Biochemist: What is the target, and where does the binder sit?

Structural biologist: It is CheW, a bacterial chemotaxis protein. The modelled site consists mostly of strands, with hydrophobic side chains bordered by charged ones. Two helices of a 63-residue minibinder, and the loop between them, lie against it. All structures and effects on binding here are computed, not measured.

Biochemist: The target sequence is: MPKDLHLVGFRVGRETFGVPINFVHEIVRVPDITAVPEAPDYIEGVINLRGKIVSVIDLRKRFGEKQVASDRKNRVMVVELDKKLVGLIVDSASEVLKLPEDQVENPPNVFEAGDLNYVTGVGKLKGRLIILIDLTKILQRGELKRIGDLAEEAADAAGVA

The starting binder is: MSKEEKRLVRSMAKIFEEEGPKSKDELRLMKDLLDIAKRDGDEDEENVKRLKKEYEKKKKEHQ

Backbone model:
Amino acid sequence: MPKDLHLVGFRVGRETFGVPINFVHEIVRVPDITAVPEAPDYIEGVINLRGKIVSVIDLRKRFGEKQVASDRKNRVMVVELDKKLVGLIVDSASEVLKLPEDQVENPPNVFEAGDLNYVTGVGKLKGRLIILIDLTKILQRGELKRIGDLAEEAADAAGVA
Amino acid sequence: MSKEEKRLVRSMAKIFEEEGPKSKDELRLMKDLLDIAKRDGDEDEENVKRLKKEYEKKKKEHQ
């Protein structure tokens, strides 16, 4: 009996991506983002999430979008990776679904030809495709450590525990 | 509904009460969550009722 994948779907550019729902802590509006001097380019900055300082990455920029404009339709998906909260800016959160594992196909070879090693499969969703990704492969361990360190440093500077 | 699904319902109800859904993608998300709540017998939960109210308002506007 195949297990269902329980996914949150979101859009970046023209594509729909899915991640396991257990990684997703919450979805919020994009708040004011405080830039962090000397942070790596993939870190957009930090936000104050109900008193907790969380680093934010713009997935649109991470996936190579060249023209990334602010849009009130954008959302921050707050995910938990390795017990750290990280905010991911996406174009929209679009769906929640259960997808049987036997309806997940291996990624096409064209995805493997580039830097798309984070794609773990492709699911079919009533005439649409959902690209399954492993968030741990989008953010290397060194990157995740920096994200946590910057949030902690920002929290210490602001007097927030 | 699972613990995770309930958290999403709460998150989305809050966002939509403040500014409404901004796209067909978000209406689909609302519908998915409401369908899950109906399947699981959770239609009377406070946050589900909040979300359903916002969904019905915006469904009329997007018809």

If we swap in Glu26Asp, does the binder hold on any differently?

Structural biologist: Yes, it is predicted to hold on far better. Either acid at this position in the second helix forms a salt bridge with target Arg75. Binder Ser11 and Ser23 gain packing against target Ile27 and Lys73, while binder Asp25 stops packing against target Arg11. The shorter side chain may draw the surfaces together. Asp26 carries forward.

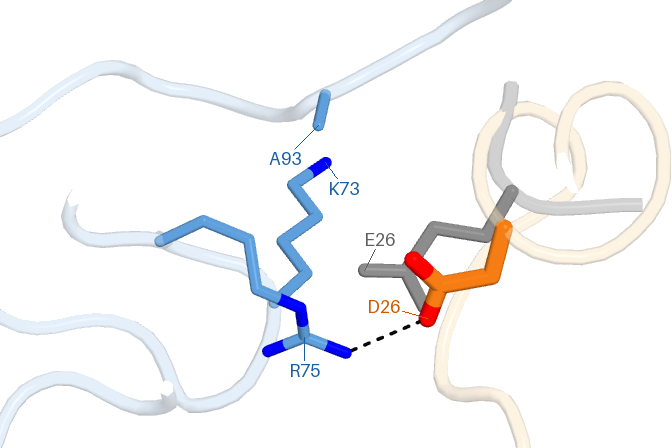
Glu26Asp, with the old side chain gray, the new one orange, and target Lys73, Arg75 and Ala93 blue. Throughout, dashed lines are the polar contacts of just the one model drawn; a bond that most other predictions lack is treated as absent in the text.

Biochemist: Is binding gained or reduced by adding Glu19Asp and Lys22Ile?

Structural biologist: Gained, by a large predicted margin. In the binder's loop, position 19 gives up salt bridges to target Arg29 and Arg72, and both new residues only graze the target. Binder Ile15 gains a backbone hydrogen bond to target Arg29. Removing the lysine's positive charge near target Arg72 may help, but neither mutation can be credited alone. Both stay.

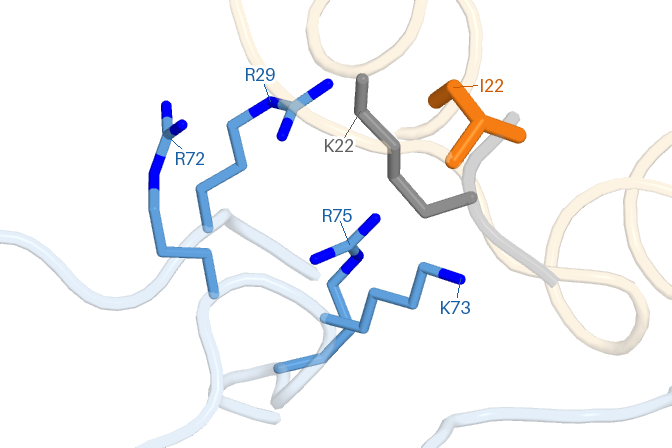
Lys22Ile beside target Arg29, Arg72, Lys73 and Arg75.

Biochemist: Could Ile15Val weaken the interaction?

Structural biologist: Unlikely; predicted binding stays similar. This first-helix position loses contact with target Ile27 and Arg75, but still rests against Val28 and Arg29 and keeps its backbone hydrogen bond. That apparently suffices. The best design so far retains isoleucine.

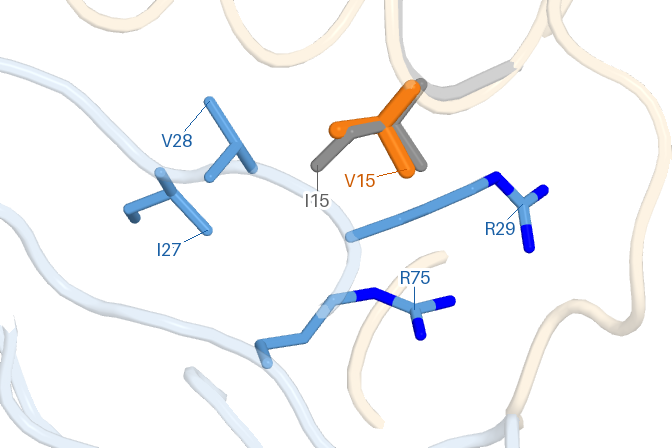
Ile15Val beside target Ile27, Val28, Arg29 and Arg75.

Biochemist: Would ordering Met30Ala give me a better binder than I have now?

Structural biologist: Yes, the prediction is a better binder. Neither residue at this second-helix position makes steady target contact, and binder Ser11 merely stops touching target Glu26, so the contacts don't explain the gain. Ala30 joins the best design so far.

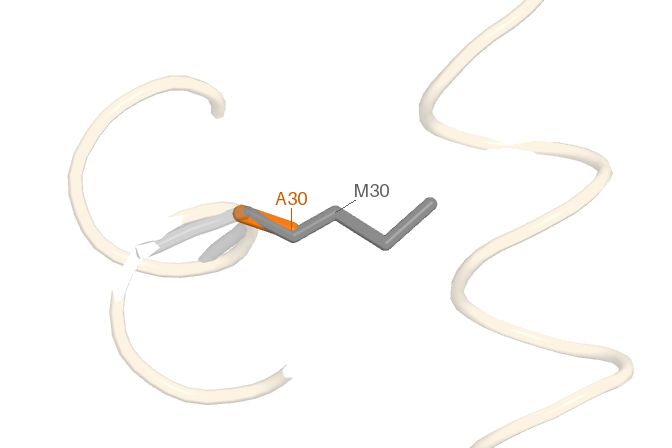
Met30Ala, with no target residue near enough to draw.

Biochemist: With Arg28Asn swapped in, does the binder's hold change?

Structural biologist: Not really; the modelled hold is about the same. Arginine, in the second helix, makes a salt bridge with target Glu95 but sits near positive Arg128. Asparagine instead hydrogen-bonds to the backbone of target Ser94. The gains and losses may cancel, and Arg28 stays.

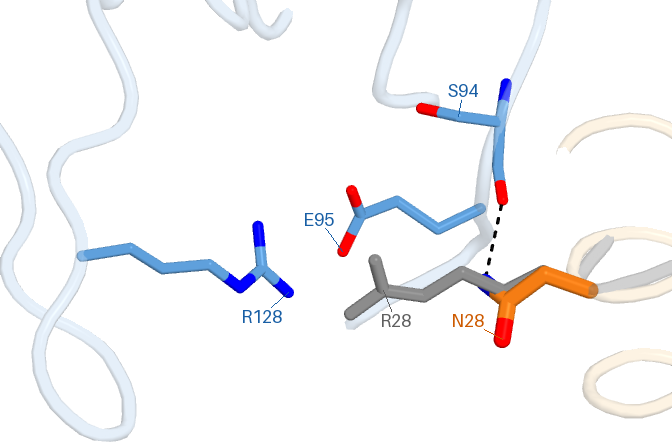
Arg28Asn with target Ser94, Glu95 and Arg128.

Biochemist: Is binding gained or reduced with Pro21Tyr and Asp32Met?

Structural biologist: Greatly reduced, in the prediction. Tyrosine preserves the loop proline's contacts, but methionine, in the second helix, loses aspartate's hydrogen bond to the backbone of target Val96. Binder Asp25 also loses its salt bridge to target Arg11, and binder Leu29 its backbone hydrogen bond to target Ser94. The helix may sit less snugly, though either mutation could be responsible. Neither is kept.

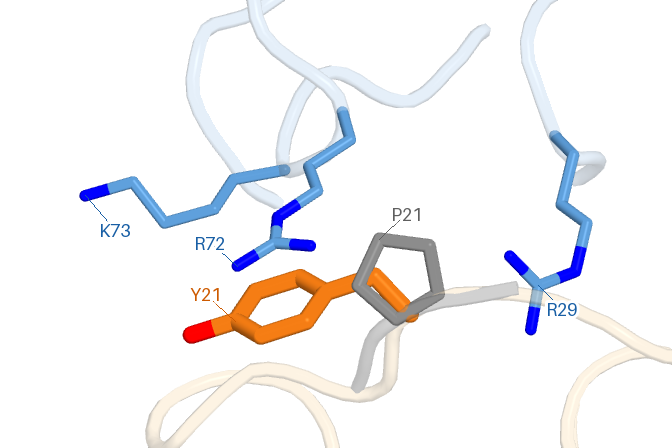
Pro21Tyr with target Arg29, Arg72 and Lys73.

Biochemist: Could Glu4Ser with Asp25Leu weaken the interaction?

Structural biologist: Unlikely; it is expected to stay similar. Serine, early in the first helix, touches target Ile21 but no longer Asn22. Leucine gives up the salt bridge to target Arg11 and the hydrogen bond to Ser92, yet lies against both and Ser94. Packing may compensate for those polar bonds. This candidate is set aside.

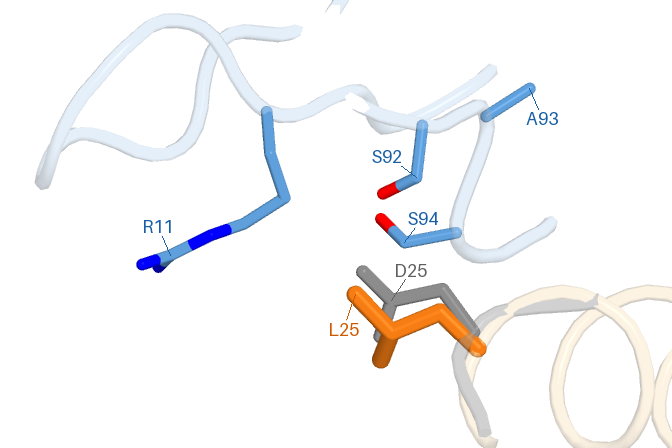
Asp25Leu with target Arg11, Ser92, Ala93 and Ser94.

Biochemist: Would ordering Ile15Trp with Ser23Lys give me a better binder?

Structural biologist: No, a far worse one is predicted. Tryptophan loses contact with target Val28, while binder Ser11 and Glu18 lose packing against target Ile27 and Arg29. Both new residues add hydrogen bonds to the target's backbone: tryptophan at Ile27, and the loop lysine at Lys73 and Asp91. The bulky ring may disturb its neighbours, but its effect isn't isolated. Both are dropped.

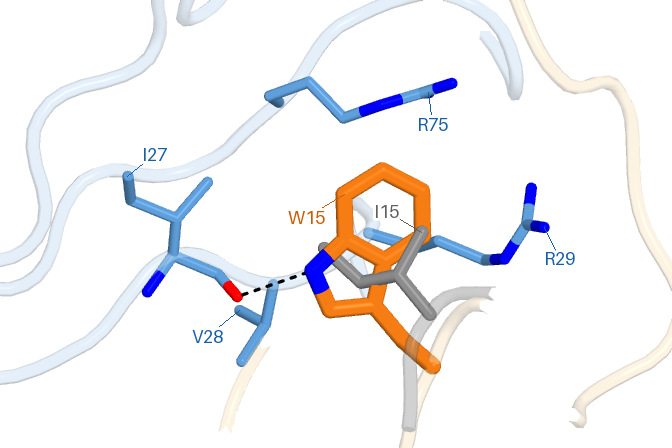
Ile15Trp with target Ile27, Val28, Arg29 and Arg75.

Biochemist: If we swap in Ser11Gly, does the binder hold on differently?

Structural biologist: Yes, its predicted hold is much weaker. Serine, in the first helix, nestles against target Ile27 and hydrogen-bonds to its backbone, whereas glycine hardly reaches it. Losing the hydroxyl probably matters, and glycine may also loosen the helix. Ser11 stays.

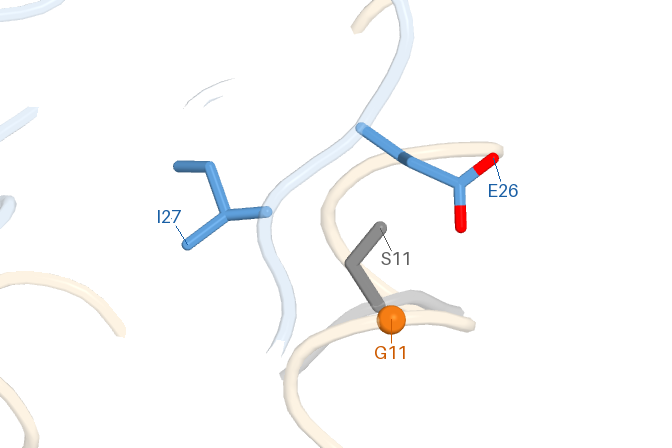
Ser11Gly beside target Glu26 and Ile27.

Biochemist: Is binding gained or reduced with Leu8Arg?

Structural biologist: Sharply reduced, as modelled. This first-helix leucine contacts target Ile21 and Ile27. Arginine leaves Ile27 and hydrogen-bonds to target Asn22, Val24 and His25, while binder Arg7 and Ser11 each lose a hydrogen bond to the target's backbone. New polar bonds seem a poor substitute for the hydrophobic fit, and Leu8 remains.

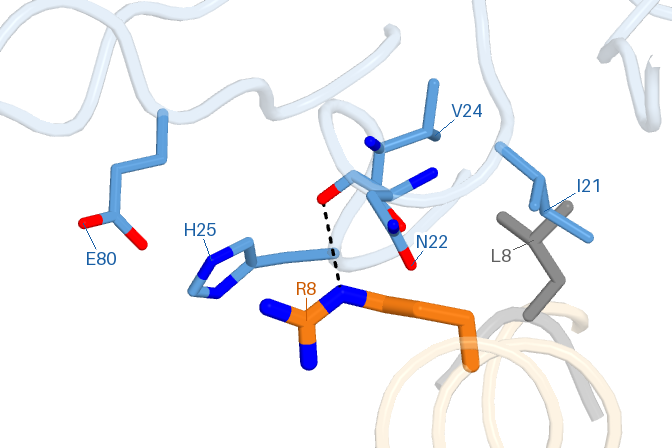
Leu8Arg, with the old binder laid onto the new pose, near target Ile21, Asn22, Val24 and His25.

Biochemist: Could Gly20Ser with Ile36Leu weaken the interaction?

Structural biologist: Yes, the pair is predicted to weaken it. Binder positions 15, 20 and 21 all lose backbone hydrogen bonds to target Arg29, and position 36, in the second helix, now only brushes target Val96. Glycine may allow a loop shape that serine resists, though the lost packing could also contribute. Neither carries forward.

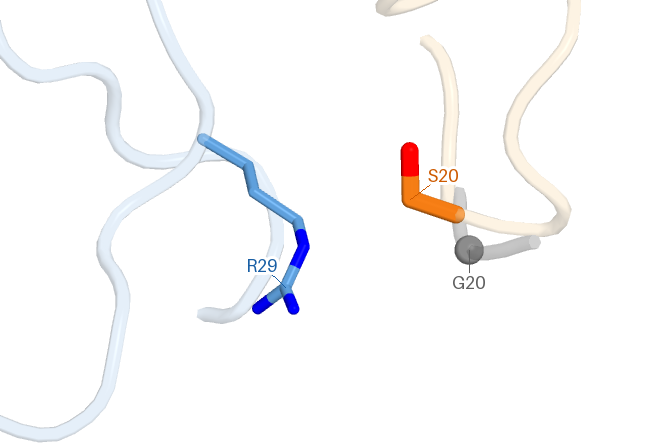
Gly20Ser beside target Arg29.

Biochemist: Would ordering Asp25Lys improve on the best design so far?

Structural biologist: No, it is expected to bind far worse. The salt bridge with target Arg11 gives way to two neighbouring positive charges, and the hydrogen bond to target Ser92 disappears. The candidate with leucine here lost those bonds too and held level, so repulsion is the likelier cause. Asp25 stays.

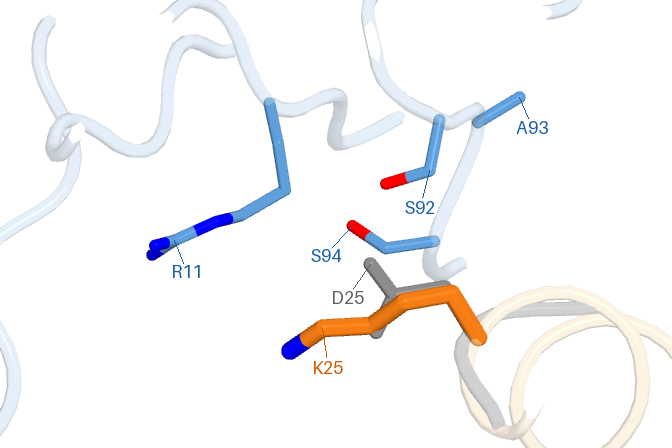
Asp25Lys with target Arg11, Ser92, Ala93 and Ser94.

Biochemist: Does swapping in Glu5His change the binder's hold?

Structural biologist: Not really; it is predicted to be much as before. Glutamate, in the first helix, touches and hydrogen-bonds to target His6, while histidine leans on target Ile21 instead. That hydrogen bond appears replaceable, though Glu5 is retained.

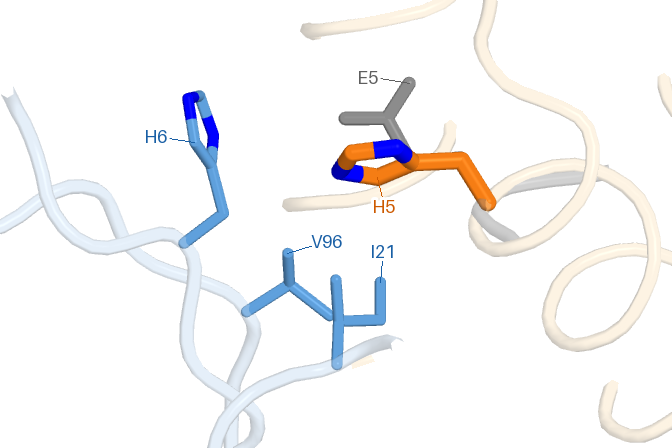
Glu5His with target His6, Ile21 and Val96.

Biochemist: Is binding gained or reduced with Glu4Phe and Ile15Glu?

Structural biologist: Reduced, according to the prediction. Phenylalanine keeps the contacts with target Ile21 and Asn22. Glutamate gains a salt bridge to target Arg29 but loses Ile27 and Arg75. Valine lost those two harmlessly, so the cost may come from placing a charge in a partly hydrophobic spot, or from the phenylalanine. Neither is kept.

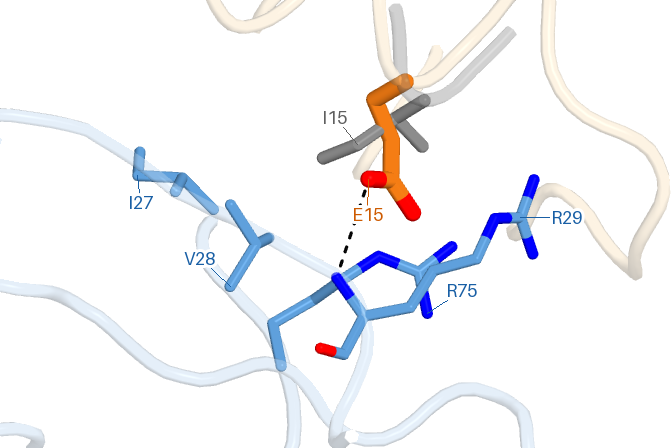
Ile15Glu with target Ile27, Val28, Arg29 and Arg75.

Biochemist: Could Leu29Val weaken the interaction?

Structural biologist: Unlikely; computed binding is similar. This second-helix position still lies along target Ala93, Ser94 and Glu95, but loses Val96 and the backbone hydrogen bond to Ser94. Binder Asp32 picks up packing against target Val96, perhaps compensating. Leu29 stays.

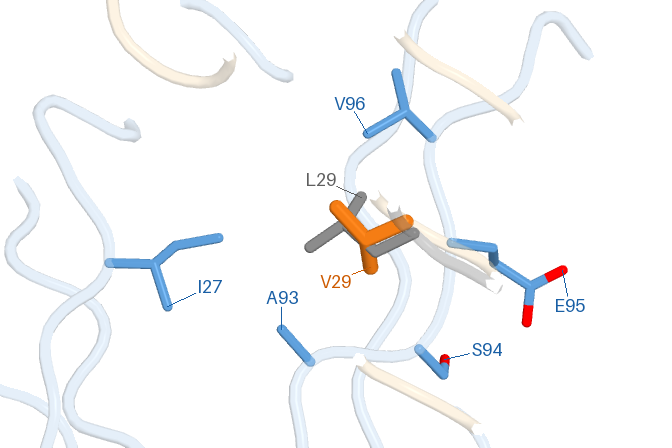
Leu29Val with target Ile27, Ala93, Ser94, Glu95 and Val96.

Biochemist: Would ordering Ile22Leu give me a better binder?

Structural biologist: No, an equivalent one is predicted. Both loop residues only skim target Arg29, Lys73 and Arg75, so their branching probably matters little. Ile22 remains.

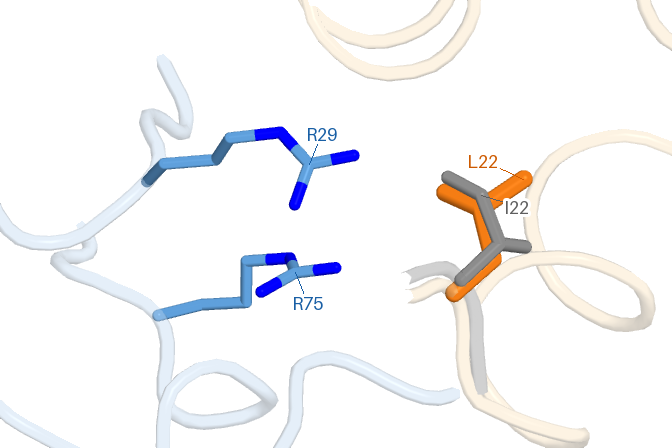
Ile22Leu beside target Arg29 and Arg75.

Biochemist: Which candidate is best overall?

Structural biologist: The one combining Glu19Asp, Lys22Ile, Glu26Asp and Met30Ala. It is predicted to bind far better than the start, with a confidently modelled interface.

Its sequence is: MSKEEKRLVRSMAKIFEEDGPISKDDLRLAKDLLDIAKRDGDEDEENVKRLKKEYEKKKKEHQ

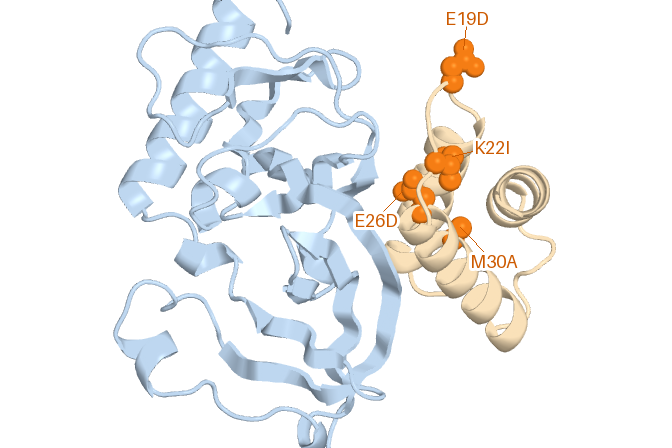
The final complex, with the target pale blue, the binder pale orange, and side chains that differ from the start as orange spheres.

Biochemist: So what does this target want from a binder?

Structural biologist: In the binder's first helix, the predictions favor hydrophobic Leu8 against target Ile21 and Ile27, Ser11 bonding to the target's backbone, and isoleucine or valine at 15. In the loop, they favor Gly20 and Pro21, whose backbones bond to target Arg29, and Asp19 together with isoleucine or leucine at 22.

In the second helix, they favor the short acid Asp26 facing target Arg75, leucine or valine at 29, alanine at 30, and Asp32 and Ile36 meeting target Val96. Binder positions 5 and 28 show some latitude.

They argue against arginine at 8, glycine at 11 and positive charge at 25. Bulk or charge at 15 is also suspect, although that evidence, like that for 20, 21, 32 and 36, comes only from paired mutations. Overall, they favor preserving the hydrophobic fit and existing bonds to the target's backbone over simply adding polar contacts.